# Fitting a nanobody to a RelE/StbE toxin

The surface this nanobody covered lay across the strands of a bacterial RelE/StbE family addiction module toxin, extending onto nearby loops and a helix. It mixed hydrophobic side chains with positively charged lysines and arginines.

Target sequence: MTVVYLESARKQLKRLDNSIRRRILDYMDEVAQLKNPESRGKMLVGKLHGFWRYRVGDYRILCRINDKALVITVIKLGHRSAVYNA

Starting nanobody: QVQLVESGGGLVQAGGSLRLSCAASGIISNLIAMGWYRQAPGKERELVAGIETYIGETYYADSVKGRFTISRDNAKNTVYLQMNSLKPEDTAVYYCAALDIFADEPNYWGQGTQVTVSS

Predicted starting complex, target first:
Amino acid sequence: MTVVYLESARKQLKRLDNSIRRRILDYMDEVAQLKNPESRGKMLVGKLHGFWRYRVGDYRILCRINDKALVITVIKLGHRSAVYNA
Amino acid sequence: QVQLVESGGGLVQAGGSLRLSCAASGIISNLIAMGWYRQAPGKERELVAGIETYIGETYYADSVKGRFTISRDNAKNTVYLQMNSLKPEDTAVYYCAALDIFADEPNYWGQGTQVTVSS
């Protein structure tokens, strides 16, 4: 599959330290090479079908997977620290 | 924390229209979707409409398709529910809900706004 980054995700990646940005980019490239990319992710429950979430360290990565187009669209990153404060 | 504030509910005659608003504030950077649920007396709460924050993909319950439109103002972090051709069956308390990237189901809720549709 091909990985595409939405502008929102590109802006977030641009602000990261080089090491974490590269780790996220490499992770998504590995996921896209899998026979079943969904196997490493978690589908979000409810009416937002086709949205998948991955984890890299303290980050969550929201994606939309299009099996017909063979495209994984990275939509947004989230940082885990906000969860502990909730 | 995320705070959701609804407005726009009220009493309207069948066939009329209302526009609900929900403004999100607080630590909203991790929100990935917002939407509207409704609950009539003696019934379970149901999802009416939802919108994904970044792509803008929408969802509607079958009972409201073609009559209700959800939209989002990105600059104001506000979602709207335009409710047209209202029916008495639409009478309910309407709740704004939000989903953050770490949750599996909506984890922030407004206090609700009453919508009453008279025949």

All structures here were computed rather than measured, so every effect on binding is a prediction. Each step edited the best design so far. Residues are numbered sequentially along each chain, without an antibody numbering scheme.

## CDR3 and its neighboring loops

Step 1 combined I32R, I55R and F102M. In CDR1, Ile32 had touched the target's Leu44 and Leu62, while Ile55 in CDR2 had met target Arg64 and Ile75. Phe102 in CDR3 had rested on target Arg60 and Gly78 through Arg80. The predicted verdict was strongly destabilizing for binding. No reliable pose emerged. Arginines may have suited this greasy, positive surface poorly, though no single edit could be blamed.

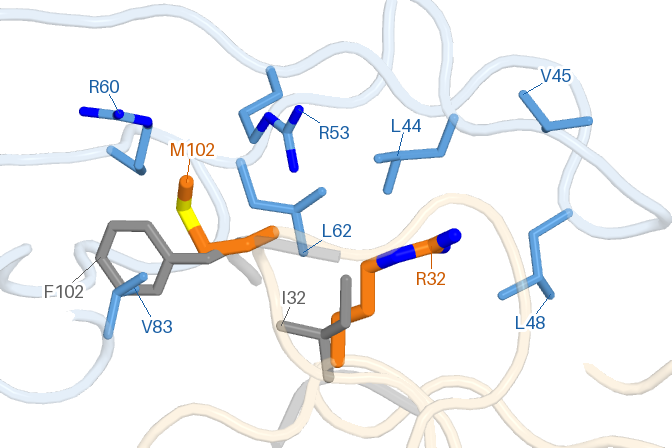
F102M and I32R are overlaid on the earlier pose, with old side chains gray, new ones orange and target residues, including Leu44, Arg60 and Leu62, blue. Here and below, any dashes link polar atoms that lie close in one sampled model; a bond that most other predictions lack is treated as absent in the text.

Step 2 tried I101D in CDR3. Ile101 had nestled against target Arg60, Leu62 and Gly78, with a backbone hydrogen bond to Arg53. In the model, the edit appeared to impair binding severely, and the nanobody could not be placed with confidence. Despite the nearby arginines, a charge probably could not replace hydrophobic packing.

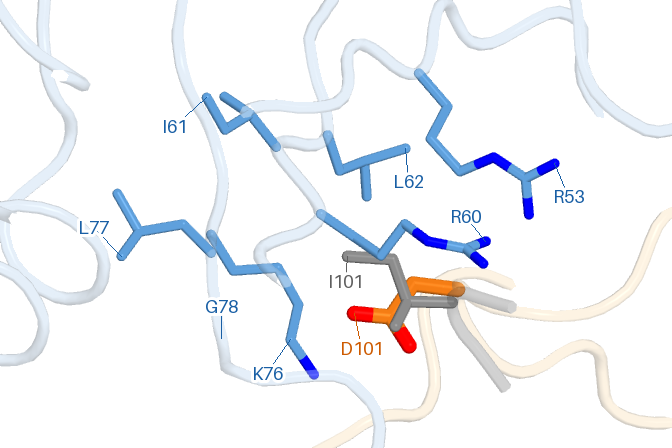
I101D is shown with target Arg53, Arg60, Leu62 and Gly78.

Step 3 introduced L31D, E57D and D104L. Leu31 in CDR1 had lacked a steady partner. Glu57 in CDR2 had formed a salt bridge with target Arg64, as had Asp104 in CDR3 with target Lys42 and Arg53. According to the calculations, the trio badly compromised binding. The pose was uncertain, but shortening one acid and removing another plausibly disrupted those charge pairs.

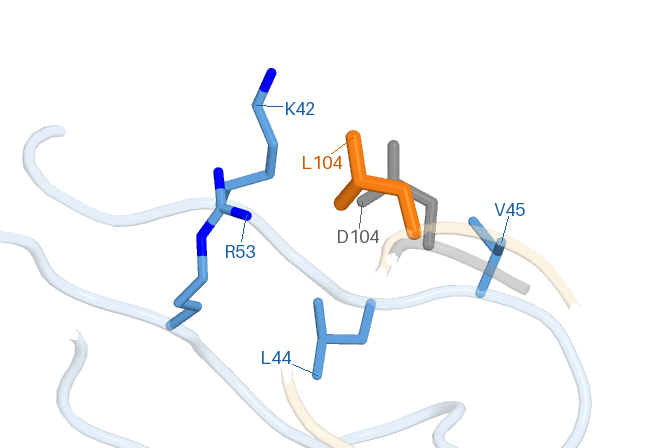
D104L is shown with target Lys42, Leu44, Val45 and Arg53.

Step 4 made L99N in CDR3, where Leu99 had no consistent target contact. The edit was predicted to be neutral for binding and was not kept. Asn99 hydrogen-bonded to target Lys47 and CDR1 gained contacts, but losses elsewhere, including binder Ala103's backbone bond to target Arg53, may have offset this.

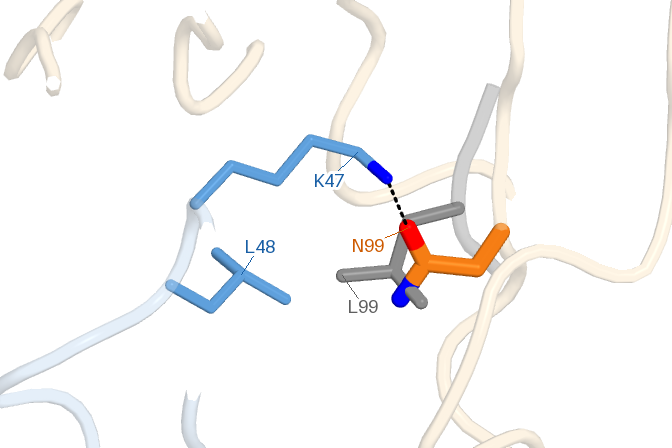
L99N is shown with target Lys47 and Leu48.

## CDR2 beside target Ile75 and Lys76

Step 5 tried Y54D. Tyr54 had leaned on target Ser8, Ile75 and Lys76, hydrogen-bonding to the lysine. The binder bearing Y54D was predicted to stick better than the best design so far, and replaced it. Asp54 still touched target Ile75 and Lys76 and formed a salt bridge with the latter, which also gained a bond to binder Leu31's backbone. Charge pairing likely helped.

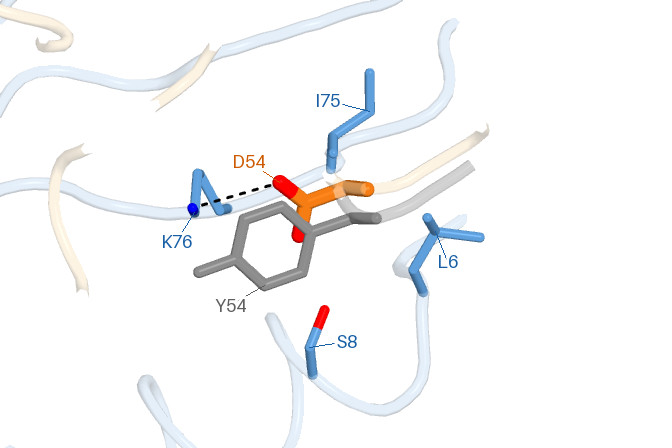
Y54D is shown with target Ser8, Ile75 and Lys76.

Step 6 made I55L next door, where Ile55 by now rested on target Phe51. The binder was a comparable hit in the model, and the edit was set aside. Leu55 reached target Arg64 and Ile75 as well as Phe51, but exchanging similar hydrophobic side chains apparently added little.

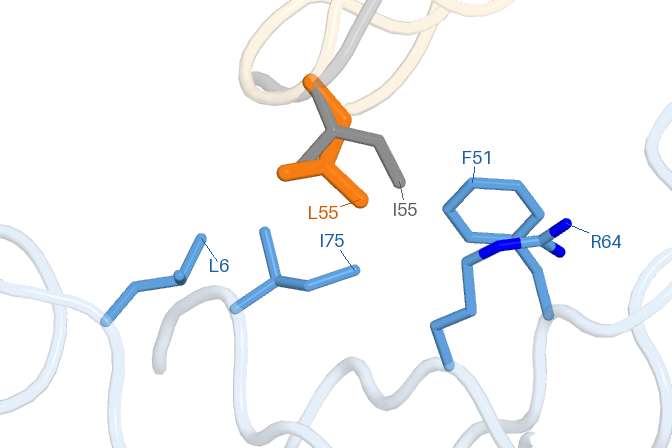
I55L is shown with target Phe51, Arg64 and Ile75.

## Along the target from Lys42 to Arg53

Step 7 combined I32T, F102Y and D104F. Ile32 had contacted target Leu44 and Leu62, Phe102 had lain along target Arg60 and Gly78 through Arg80, and Asp104 had paired with target Lys42 and Arg53. The computed verdict was heavily destabilizing for binding, with no trustworthy pose. Losing the acid at 104 was a plausible cause, as in step 3, though the added polarity at 32 or 102 could also have mattered.

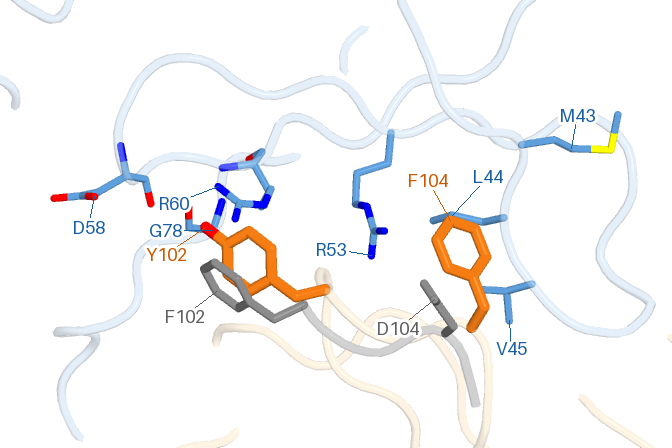
F102Y and D104F are overlaid on the earlier pose near target Arg53, Arg60 and Gly78.

Step 8 tried L99Q, at a leucine that had only grazed target Val45. The edit appeared to improve modeled binding and was carried forward. Gln99 merely brushed target Leu48, but binder Ile32 and Ala33 settled against that leucine, and the nanobody's framework Leu47 met target Lys47. The benefit was probably indirect, through the seating of neighboring residues.

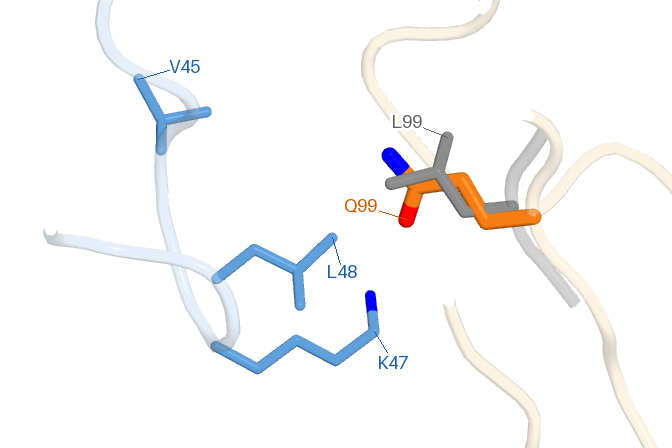
L99Q is shown with target Val45, Lys47 and Leu48.

Step 9 brought together A33E in CDR1 with E52I and I55L in CDR2. Ala33 had touched target Leu48, Glu52 had touched target Leu48 and Phe51, and Ile55 had shared that phenylalanine. By the calculations, the set boosted binding, and all three edits were kept.

Glu33 lay against target Lys47 and Leu48, forming a salt bridge with the lysine. Ile52 retained the old glutamate's hydrophobic partners, presumably suiting them better, while Leu55 met target Leu6, Phe51 and Ile75. Since I55L alone had been neutral earlier, the gain probably involved the other edits or the combination.

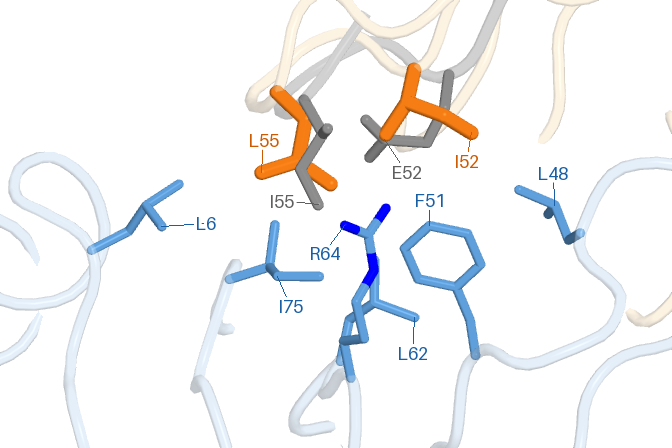
I55L and E52I are shown with target Leu6, Leu48, Phe51 and Ile75.

## Around binder position 54

Step 10 combined L31I, D54F and F102I. Leu31 had skimmed target Lys76, and Asp54 had paired with that lysine and hydrogen-bonded to target Ser8. Phe102 had rested on target Arg60, His79 and Arg80. The set was predicted to be highly unfavorable for binding.

Ile31 remained peripheral, Ile102 lost target His79, and Phe54 lay instead among target Leu48, Phe51, Leu62 and Ile75. Binder Glu33 also lost hold of target Lys47. The new ring may have rearranged the interface, though its effect was not isolated.

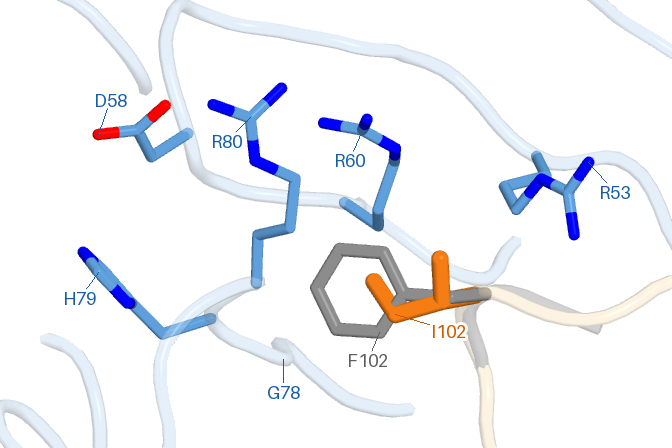
F102I is shown with target Arg60, His79 and Arg80.

Step 11 made D54H alone, replacing the acid that had engaged target Ser8 and Lys76. This binder was expected to stick worse than the best design so far. His54 touched both residues, but offered the lysine a hydrogen bond in place of a salt bridge, probably a weaker attraction.

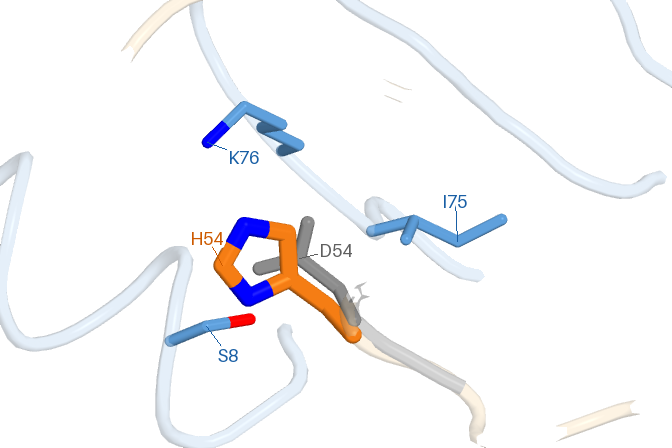
D54H is shown with target Ser8, Ile75 and Lys76.

Step 12 joined D54T to the CDR3 edits A103S and P106T. Asp54 had held target Ser8 and Lys76, Ala103's backbone had bonded to target Arg53, and Pro106 had scarcely reached target Lys47. The result was a comparable predicted hit and was not adopted. Thr54 touched only target Ile75, Ser103 preserved the backbone bond, and Thr106 hydrogen-bonded to target Lys47. That new bond may have compensated for the missing salt bridge.

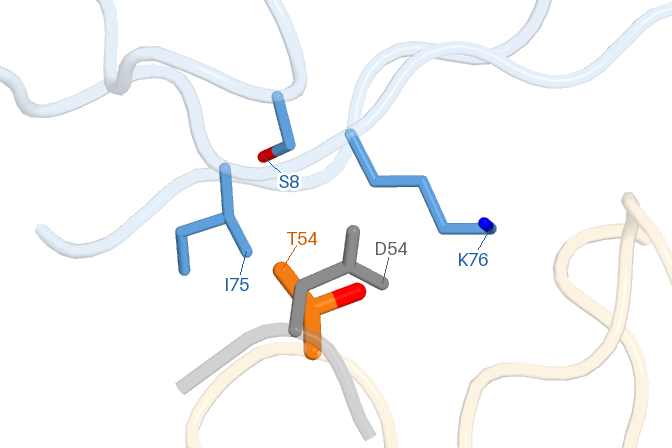
D54T is shown with target Ser8, Ile75 and Lys76.

## CDR1 and the surface beneath it

Step 13 introduced L31V, I32L and E33N. Leu31 had grazed target Lys76, Ile32 had sat against target Leu48 and Leu62, and Glu33 had touched target Leu48 and paired with Lys47. The modeled verdict was sharply destabilizing for binding. Val31's backbone bonded to target Lys76, but Leu32 traded target Leu48 for Leu44, and Asn33 retained only a glancing contact with Leu48. A looser fit on that target loop was a possible explanation.

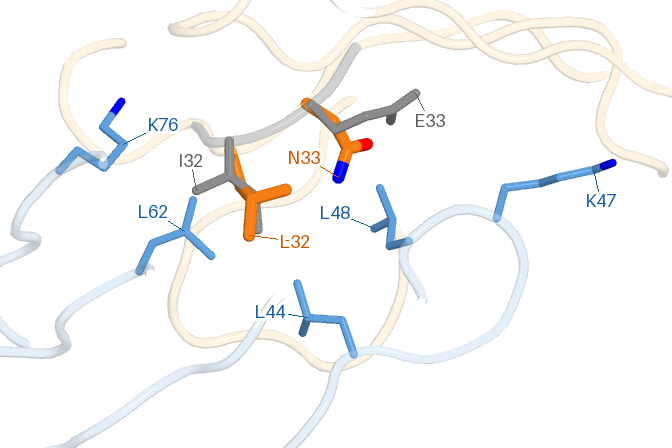
I32L and E33N are shown with target Leu44, Lys47, Leu48 and Leu62.

Step 14 combined I27L, I32W and I52V. Ile27 had covered target Ala82, Val83 and Tyr84. Ile32 and Ile52 had shared target Leu48, while also touching Leu62 and Phe51, respectively. The edits appeared to impair computed binding greatly. Leu27 kept only target Ala82, Trp32 met target Leu44, Phe51 and Leu62, and Val52 kept only target Phe51. The bulky tryptophan and shorter valine may have spoiled the fit around target Leu48.

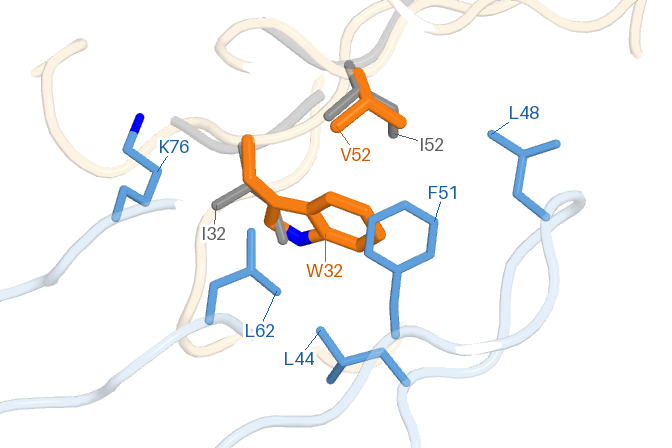
I32W and I52V are shown with target Leu44, Leu48, Phe51 and Leu62.

Step 15 tried I27Y, at the isoleucine spanning target Ala82 through Tyr84. In the modeling, the edit appeared neutral, and it was left out. Tyr27 touched only target Ala82, suggesting that the other contacts there contributed little.

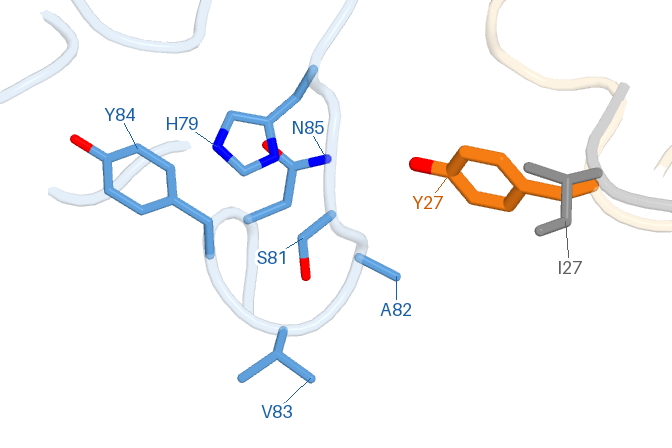
I27Y is shown with target Ala82, Val83 and Tyr84.

Step 16 made S29T, where Ser29's backbone had hydrogen-bonded to target Lys76. The edit was neutral for predicted binding and was not retained. Thr29 kept the bond, probably because it did not depend on the side chain. Binder Glu33 lost its salt bridge to target Lys47 without evident cost, suggesting that this pair was dispensable here.

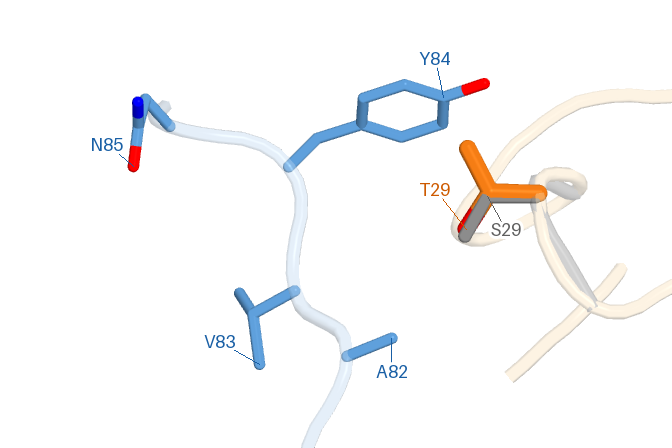
S29T is shown with target Ala82 through Asn85.

## What this target wants from a binder

The best design overall came from step 9 and carried A33E, E52I, Y54D, I55L and L99Q. Its predicted binding was far better than the starting design's, and its interface was modeled with confidence.

Final sequence: QVQLVESGGGLVQAGGSLRLSCAASGIISNLIEMGWYRQAPGKERELVAGIITDLGETYYADSVKGRFTISRDNAKNTVYLQMNSLKPEDTAVYYCAAQDIFADEPNYWGQGTQVTVSS

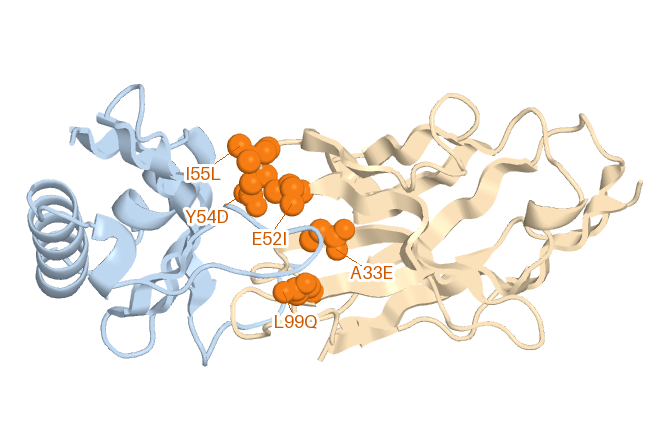
The whole final complex is shown with the target pale blue, the binder pale orange and side chains that differ from the start as orange spheres.

The predictions favored medium-sized hydrophobic side chains bordered by acids. Binder Ile32, Ile52 and Leu55 covered the target patch around Leu48, Phe51, Leu62 and Ile75. In CDR3, Ile101 and Phe102 lay against target Arg60 while their backbones held target Arg53. Glutamine at binder position 99 seemed to help its neighbors settle.

Among the binder's acids, Asp54 opposite target Lys76 had the clearest support, although threonine was tolerated alongside other edits. Glu33, Glu57 and Asp104 paired with target Lys47, Arg64 and the Lys42–Arg53 site, respectively, but were never edited alone. Binder positions 27 and 29 allowed some variation.

The predictions argued against aspartate at binder position 101 and aromatic rings at 54. Every design that replaced the binder's Ile32, Phe102 or Asp104 also fared far worse. Those edits always came in groups, so keeping all three is the cautious choice.